Designing an antibody against NADH dehydrogenase 1 beta subcomplex subunit 7

How can an antibody grip a surface where charged and oily side chains lie side by side? The site on this target, eukaryotic NADH dehydrogenase [ubiquinone] 1 beta subcomplex subunit 7, joins a charged stretch of helix to a loop rich in aromatic residues. A binder has to cover nonpolar surface while compensating any charges it pulls out of water.

Target: MGSSDQSEMIASREDMKRAKLDIGYRDFCAHLLIPLNECRRKSFYLPWKCGHERHVYEKCQYKEYMKRVASVKASKGDGH

Starting antibody Fv: VH: QITLKESGPTLVKPTQTLTLTCTFSGFSISTSDINYSWIRQPPGKALEWLASILSDDDKYYNPSLKSRLTVTKDTSKNQVVLTMTNMDPVDTATYYCARVYLSRLDYWGQGTLVTVSS VL: DIQMTQSPSSLSTSVGDRVTITCRASQDMNNPVAWYQQKPGKAPKLLIYDTDKLQSGVASRFSGSGSGTDFTFTISSLQPEDVATYFCQQIGNGQVTFGQGTKLEIK

The two are predicted to dock like this:
Amino acid sequence: MGSSDQSEMIASREDMKRAKLDIGYRDFCAHLLIPLNECRRKSFYLPWKCGHERHVYEKCQYKEYMKRVASVKASKGDGH
Amino acid sequence: QITLKESGPTLVKPTQTLTLTCTFSGFSISTSDINYSWIRQPPGKALEWLASILSDDDKYYNPSLKSRLTVTKDTSKNQVVLTMTNMDPVDTATYYCARVYLSRLDYWGQGTLVTVSS
Amino acid sequence: DIQMTQSPSSLSTSVGDRVTITCRASQDMNNPVAWYQQKPGKAPKLLIYDTDKLQSGVASRFSGSGSGTDFTFTISSLQPEDVATYFCQQIGNGQVTFGQGTKLEIK
Repeated sequence: MGSSDQSEMIASREDMKRAKLDIGYRDFCAHLLIPLNECRRKSFYLPWKCGHERHVYEKCQYKEYMKRVASVKASKGDGH
Repeated sequence: QITLKESGPTLVKPTQTLTLTCTFSGFSISTSDINYSWIRQPPGKALEWLASILSDDDKYYNPSLKSRLTVTKDTSKNQVVLTMTNMDPVDTATYYCARVYLSRLDYWGQGTLVTVSS
Repeated sequence: DIQMTQSPSSLSTSVGDRVTITCRASQDMNNPVAWYQQKPGKAPKLLIYDTDKLQSGVASRFSGSGSGTDFTFTISSLQPEDVATYFCQQIGNGQVTFGQGTKLEIK
């Protein structure tokens, strides 16, 4: 289950990037960047460090993306 | 008041091993989330990073010098130690230690000039 | 490995002038940059950290900006005590990298 969840999160990253560019992005997960950035600074920006802080931030962004997808589906259903 | 002081020989012969010690006052090097670096500067030239030792005891070295460098911490003496083997006249420089907090070198020692000559 | 290339290597200008120094990273790590001032015979002094944040006790005429590979350091109005060499610095992939320095003089 964990690897399936991680694959789903990874696959949706490109869609989230495009959506950010398309709609004037607001990052509701920005408060999670503070601990991530502090960890990266402390660890000399090594790519294999800060996995926990990165996962927490990316999981929040994935959840916010899925809320937007659900909102679009609900408004489209209301329109019909 | 936090101060750092480099100590060691000021004159070294070619091929010898240099050992420099950075002694901290007003600050414990066992403090978490603080890293330490050694930097040198040949007279009239740019700064060159040598080595860093992180709070988790990971060590990183300038790739061009890695085979010659060792950095360690001695928490009982509140010291960070650099060893550099096979010294050559081109290694003549002022050697600095610095404290690294969140990727910034916020405290530096005064530096020590090490001259390598016959 | 990351290299930081500063421009210009030296600069001579007048008191009150705006000074601009740039650093370019050889790779886009999008990591923050720090800027240091060094006077002859002295250790570097930190001026700017995290690309655009002023270190405590540093005059407000100093500022920084940039992202990606391109970073800028600015002195809004040059003062006589600002004669020094200025260095940028970045940490990436476990390495600390300094620019080669910009020597600033007054005409």

Every structure and binding outcome here is computed, not measured. HC and LC mark the antibody's heavy and light chains, each numbered sequentially, and the CDRs are their binding loops. Each variant is compared with the current lead, initially the starting antibody.

LC Val96, in CDR-L3, rests against the target's Phe44. What happens when V96A shortens it?

Prediction: The variant binds worse in the model, and no reliable binding arrangement emerges. Alanine probably leaves a gap beside the aromatic ring, so valine stays.

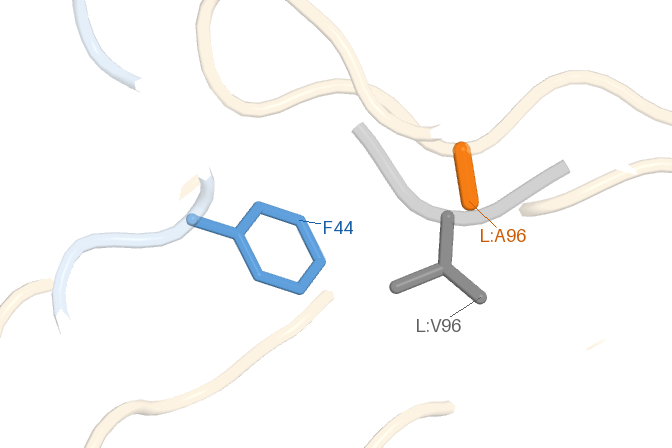
LC V96A beside target Phe44, with the old side chain in gray, the new one in orange and the target in blue. In every panel, a dashed line is a polar contact in that particular model; the text goes by what most predictions agree on, which may be fewer bonds.

HC Leu102, in CDR-H3, lies against Glu38, Arg41 and Lys42 of the target helix. How does the polar substitution L102Q fare?

Prediction: It comes out about level, and the lead is unchanged. Glutamine touches only target Arg41, which suggests that leucine's wider contact adds little.

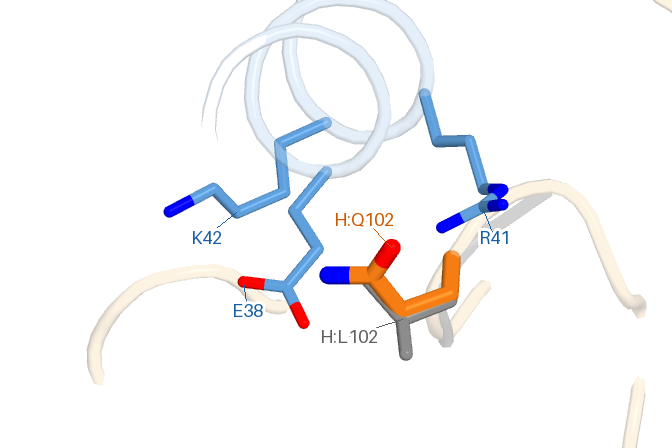
HC L102Q with target Glu38, Arg41 and Lys42, the old binder overlaid on the new pose.

HC Asp33, in CDR-H1, touches target Lys42 and forms a salt bridge with it. What does D33W do?

Prediction: This variant is predicted to bind more weakly and is dropped. It cannot be placed on the target with confidence, so the cause is uncertain, but the large indole ring may not fit.

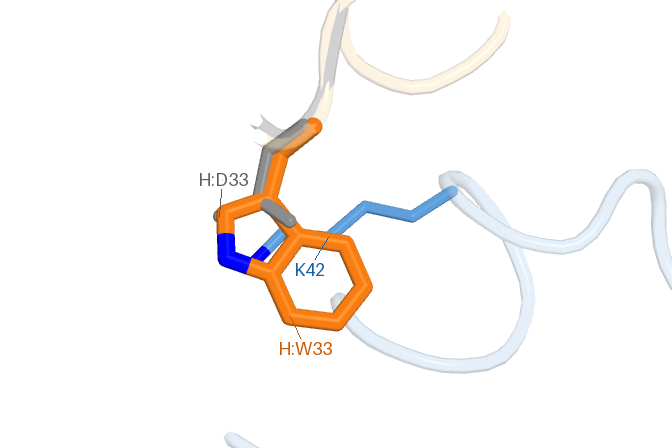
HC D33W near target Lys42, the variant overlaid on the earlier design's pose.

HC Tyr60, in CDR-H2, contacts target Leu46. What follows from the smaller side chain of Y60V?

Prediction: The variant comes out ahead and becomes the current lead. Valine reaches both Phe44 and Leu46 of the target, although HC Leu102 loses contact with target Glu38, and LC Pro32 with target Tyr45. A compact hydrophobic group probably lets the target's loop settle more snugly.

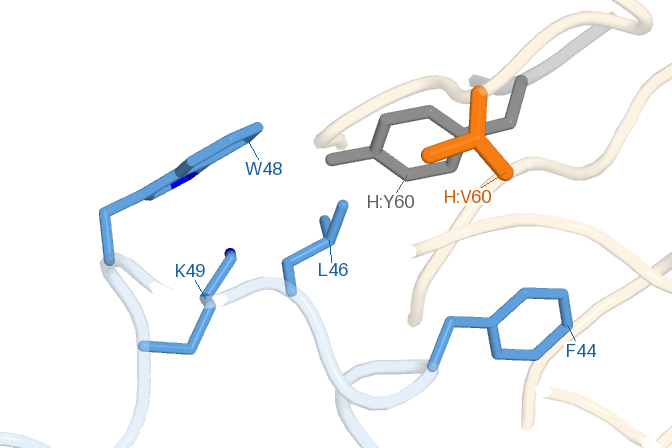
HC Y60V among target Phe44, Leu46, Trp48 and Lys49.

LC Asn93, in CDR-L3, only grazes target Phe44, Tyr45 and Leu46. Does adding a charge with N93D matter?

Prediction: Modelled binding is about the same, and asparagine stays. Aspartate is just as peripheral. Elsewhere, target Lys20 gains a backbone hydrogen bond with LC Asp50 and a salt bridge with LC Asp52, without evident net benefit.

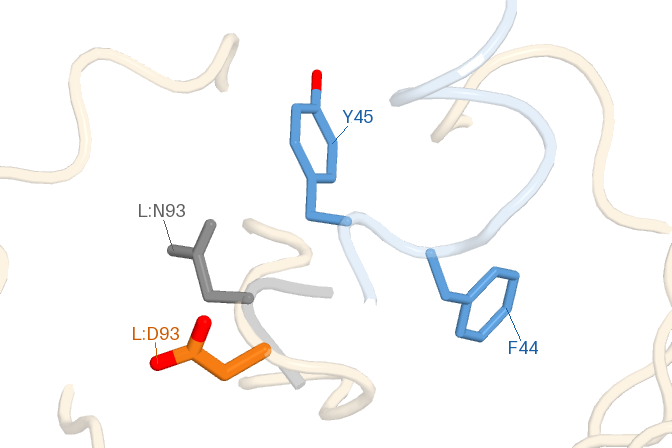
LC N93D beside target Phe44 and Tyr45.

HC Ser52, in CDR-H2, sits against target Phe44. How does the longer, oilier side chain of S52M do here?

Prediction: It falls behind the current lead and yields no trustworthy complex. Methionine often suits aromatic neighbours, but this spot may have room only for something small.

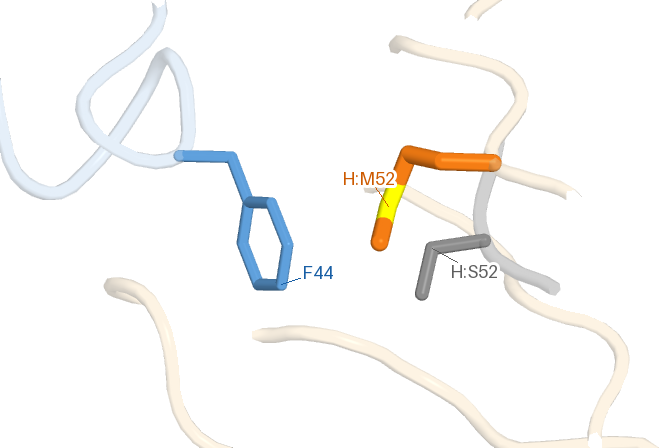
HC S52M beside target Phe44.

HC Asp33 still pairs with target Lys42. What if D33K reverses its charge?

Prediction: The two designs come out roughly even, so aspartate remains. The new lysine makes only glancing contact with target Lys42. The salt bridge therefore seems dispensable, and the setback with tryptophan more likely reflects bulk than lost charge.

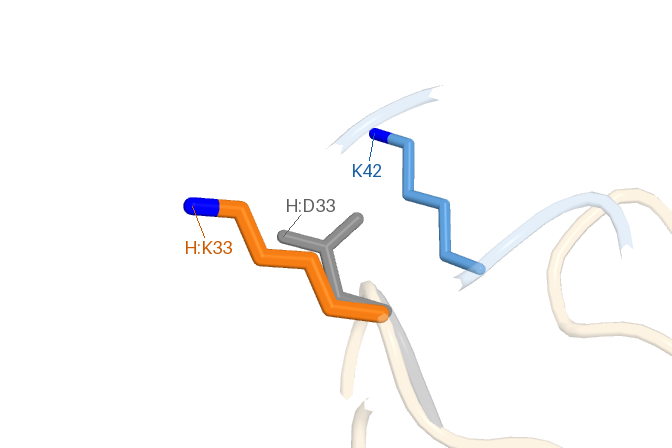
HC D33K near target Lys42, the old binder overlaid on the new pose.

LC Lys53, in CDR-L2, has no consistent contact with the target. What is the effect of K53N?

Prediction: The variant is predicted to bind more tightly and takes over as the current lead. Asparagine hydrogen-bonds to target Lys20, which also gains a salt bridge with LC Asp52. That bridge appeared with LC N93D without an overall gain, so the new hydrogen bond, or relief of repulsion between the lysines, is the likelier explanation.

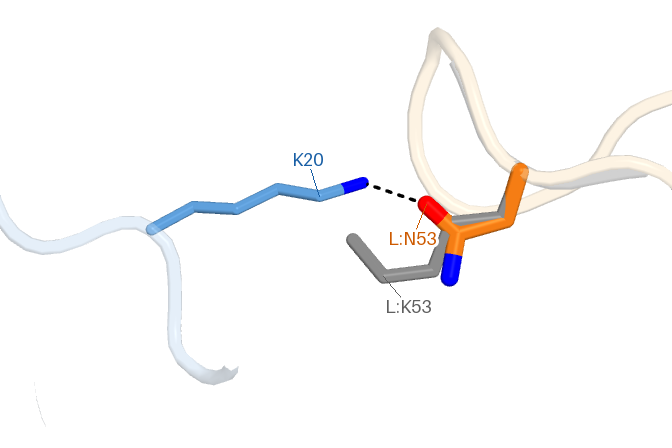
LC K53N near target Lys20, the old binder overlaid on the new pose.

LC Gly94, in CDR-L3, makes a hydrogen bond from its main chain to that of target Phe44. What happens when G94M gives it a side chain?

Prediction: Binding is predicted to be worse, and glycine is kept. Methionine touches target Leu46, Pro47 and Trp48, but the hydrogen bond disappears and HC Val60 loses target Phe44. The added surface apparently cannot repay the loss of the close backbone approach that glycine allows.

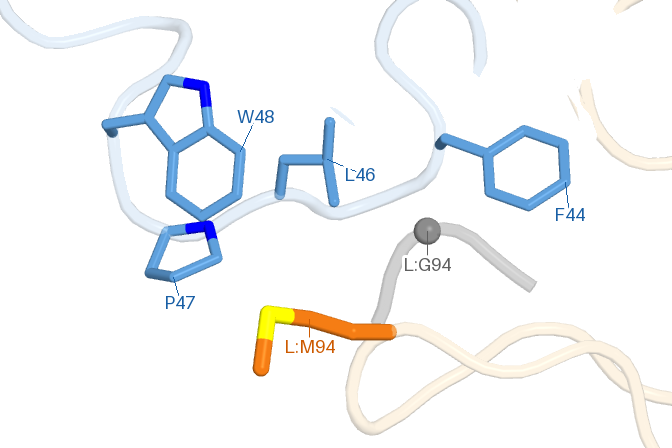
LC G94M with target Phe44, Leu46, Pro47 and Trp48.

HC Ser52 borders target Phe44 with a short polar side chain. What does S52K bring?

Prediction: The variant comes out far behind, with no dependable placement on the target, and is discarded. Like methionine, lysine is probably too long, and burying its charge may add a further cost.

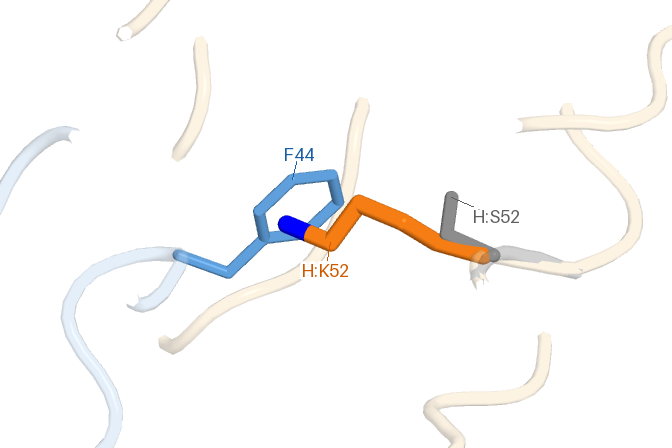
HC S52K near target Phe44, the variant overlaid on the earlier design's pose.

In the current lead, HC Leu102 touches only Lys42 of the target. How does the acidic substitution L102D compare?

Prediction: It is predicted to bind better and is carried forward. Aspartate lies against target Arg41 and forms a salt bridge with it, while LC Asp50 gives up its own bridge to that arginine. HC Ser103 now hydrogen-bonds to the arginine's backbone, and HC Tyr101 meets target Lys42. Since neutral glutamine made little difference, the negative charge is probably what seats CDR-H3 against the helix.

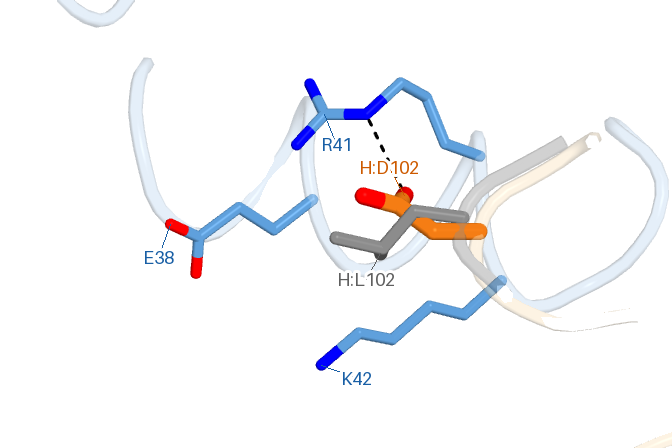
HC L102D with target Glu38, Arg41 and Lys42.

HC Asp56, in CDR-H2, forms a salt bridge with target Lys49. What if D56N keeps the shape but removes the charge?

Prediction: Much weaker binding is predicted, so aspartate stays. Asparagine scarcely reaches the lysine. HC Asp58 also loses its hydrogen bond to target Trp48 and its close packing with target Lys49, and HC Tyr101 parts from target Lys42. This charge pair appears to hold the surrounding contacts in place.

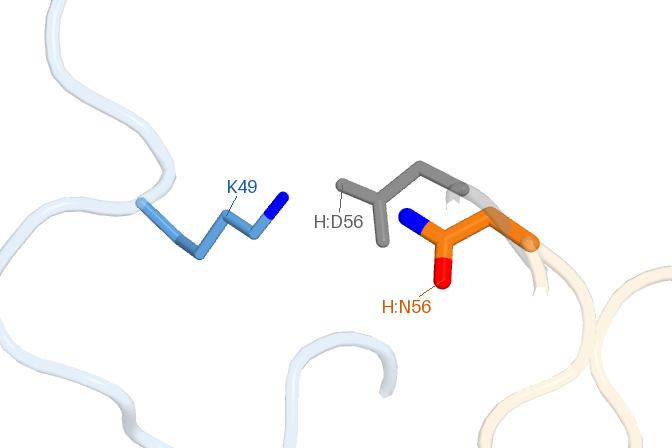
HC D56N beside target Lys49.

HC Leu54, in CDR-H2, covers target Ser43 and Phe44. How does an aromatic ring fare in L54Y?

Prediction: The variant lands far behind the current lead. Tyrosine touches target Phe44 and Leu46 but leaves Ser43, while HC Val60 loses target Phe44 and LC Pro32 loses target Arg41. The larger, rigid ring probably shifts the target out of its close fit.

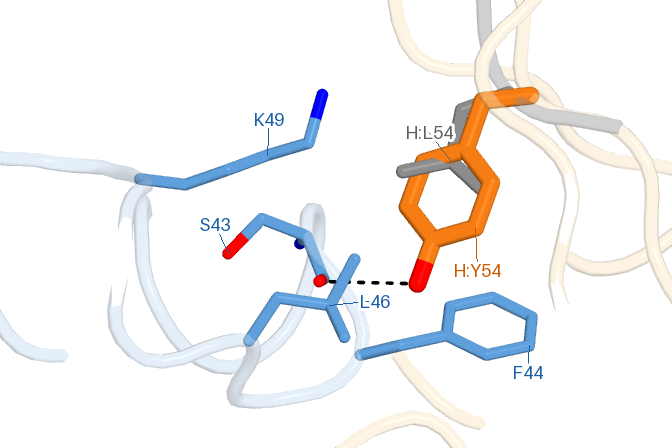
HC L54Y among target Ser43, Phe44, Leu46 and Lys49.

HC Val100, in CDR-H3, also adjoins target Phe44. What comes of V100Y?

Prediction: It is predicted to bind worse, and valine is retained. Tyrosine keeps the ring contact and hydrogen-bonds to the backbone of target Arg41, and some new packing appears elsewhere. However, HC Ser103 loses its main-chain bond to that arginine, HC Asn35 leaves target Phe44, and HC Tyr101 leaves target Lys42. The new contacts seem to displace more valuable ones.

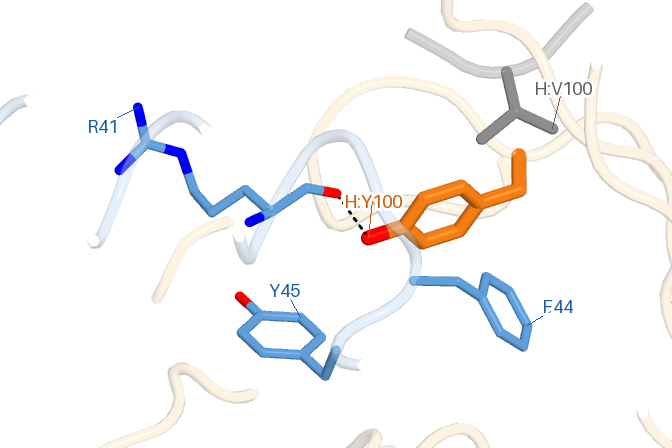
HC V100Y with target Arg41, Phe44 and Tyr45.

LC Asn31, in CDR-L1, leans on target Tyr45. Does N31F change the picture?

Prediction: There is little to separate it from the current lead, which stands. Phenylalanine touches the same tyrosine, and LC Pro32 joins in. This position seems to accommodate a ring without profiting from it.

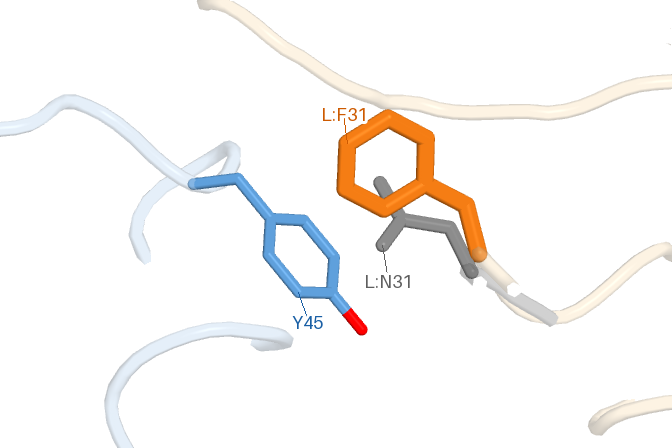
LC N31F beside target Tyr45.

LC Ile91, in CDR-L3, contacts both Phe44 and Tyr45 of the target. What does I91P do?

Prediction: The variant is predicted to bind far more weakly and is set aside. Proline keeps only the tyrosine contact. HC Asn35, Leu54 and Val60 all lose target Phe44 too, although HC Leu54 picks up target Leu46. Proline's shorter reach and constrained backbone may disturb the whole pocket around the phenylalanine.

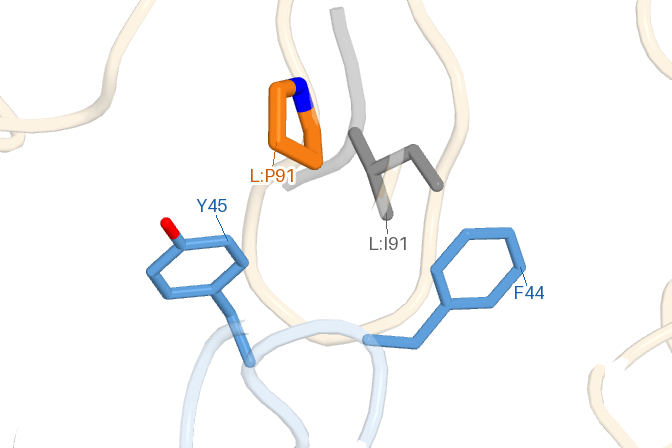
LC I91P beside target Phe44 and Tyr45.

HC Asp102 lies against target Arg41 and pairs with its charge. What happens with the nonpolar substitution D102V?

Prediction: Valine comes out behind, so aspartate is kept. Valine still touches the arginine, whose salt bridge returns to LC Asp50, but the HC Ser103 hydrogen bonds and the contact of HC Tyr101 with target Lys42 vanish. This reversal supports the inference that charge matters here more than side-chain size.

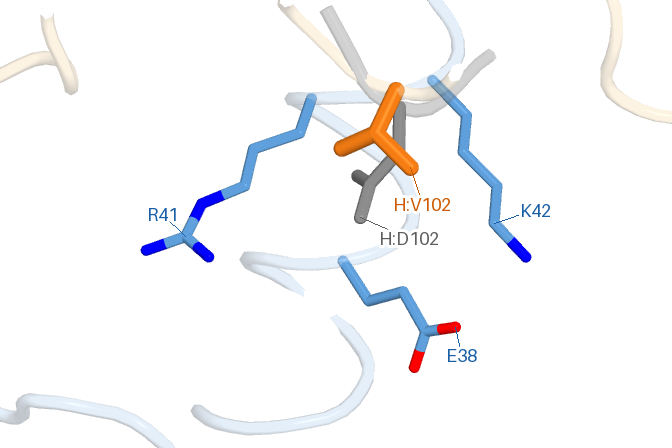
HC D102V with target Glu38, Arg41 and Lys42.

The best design overall is HC Y60V + HC L102D + LC K53N. It is predicted to bind far better than the starting antibody, with moderate confidence in the modelled interface.

Final design: VH: QITLKESGPTLVKPTQTLTLTCTFSGFSISTSDINYSWIRQPPGKALEWLASILSDDDKVYNPSLKSRLTVTKDTSKNQVVLTMTNMDPVDTATYYCARVYDSRLDYWGQGTLVTVSS VL: DIQMTQSPSSLSTSVGDRVTITCRASQDMNNPVAWYQQKPGKAPKLLIYDTDNLQSGVASRFSGSGSGTDFTFTISSLQPEDVATYFCQQIGNGQVTFGQGTKLEIK

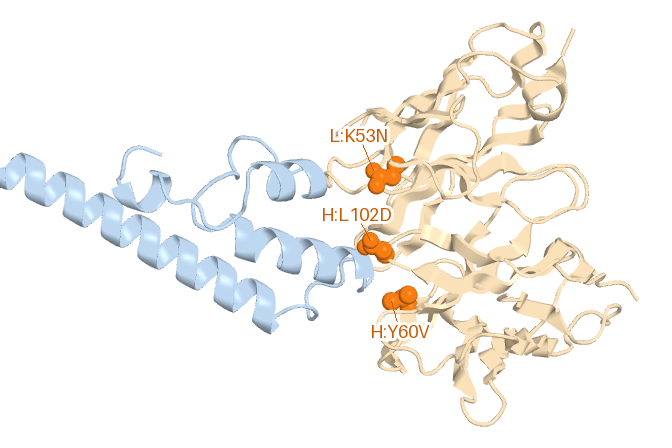
The final complex, with the target in pale blue, the binder in pale orange and the side chains of HC Y60V + HC L102D + LC K53N as orange spheres.

The predictions favor, above all, a closely fitted pocket around target Phe44. Its walls are aliphatic residues of modest size at HC Leu54, Val60 and Val100 and at LC Ile91 and Val96, together with the small HC Ser52. LC Gly94 and HC Asn35 add hydrogen bonds to the target's backbone. The changes to avoid are long side chains at HC 52, large rings at HC 54, 60 or 100, a bulky replacement for LC Gly94, proline at LC 91 and trimming of LC Val96.

Around that pocket, the predictions favor specific partners for the target's positive charges: HC Asp56, alongside HC Asp58, for Lys49; HC Asp102 for Arg41, with HC Ser103 holding its backbone; and neutral, polar LC Asn53 beside LC Asp50 and Asp52 for Lys20. Removing the charge at HC 56 or 102 weakens predicted binding, whereas HC 33 tolerates charge reversal, though not tryptophan. The substitutions tried at LC 31 and 93 make little difference. Throughout, extra contacts count for less in the predictions than preserving the pocket, the backbone hydrogen bonds and the key charge pairs.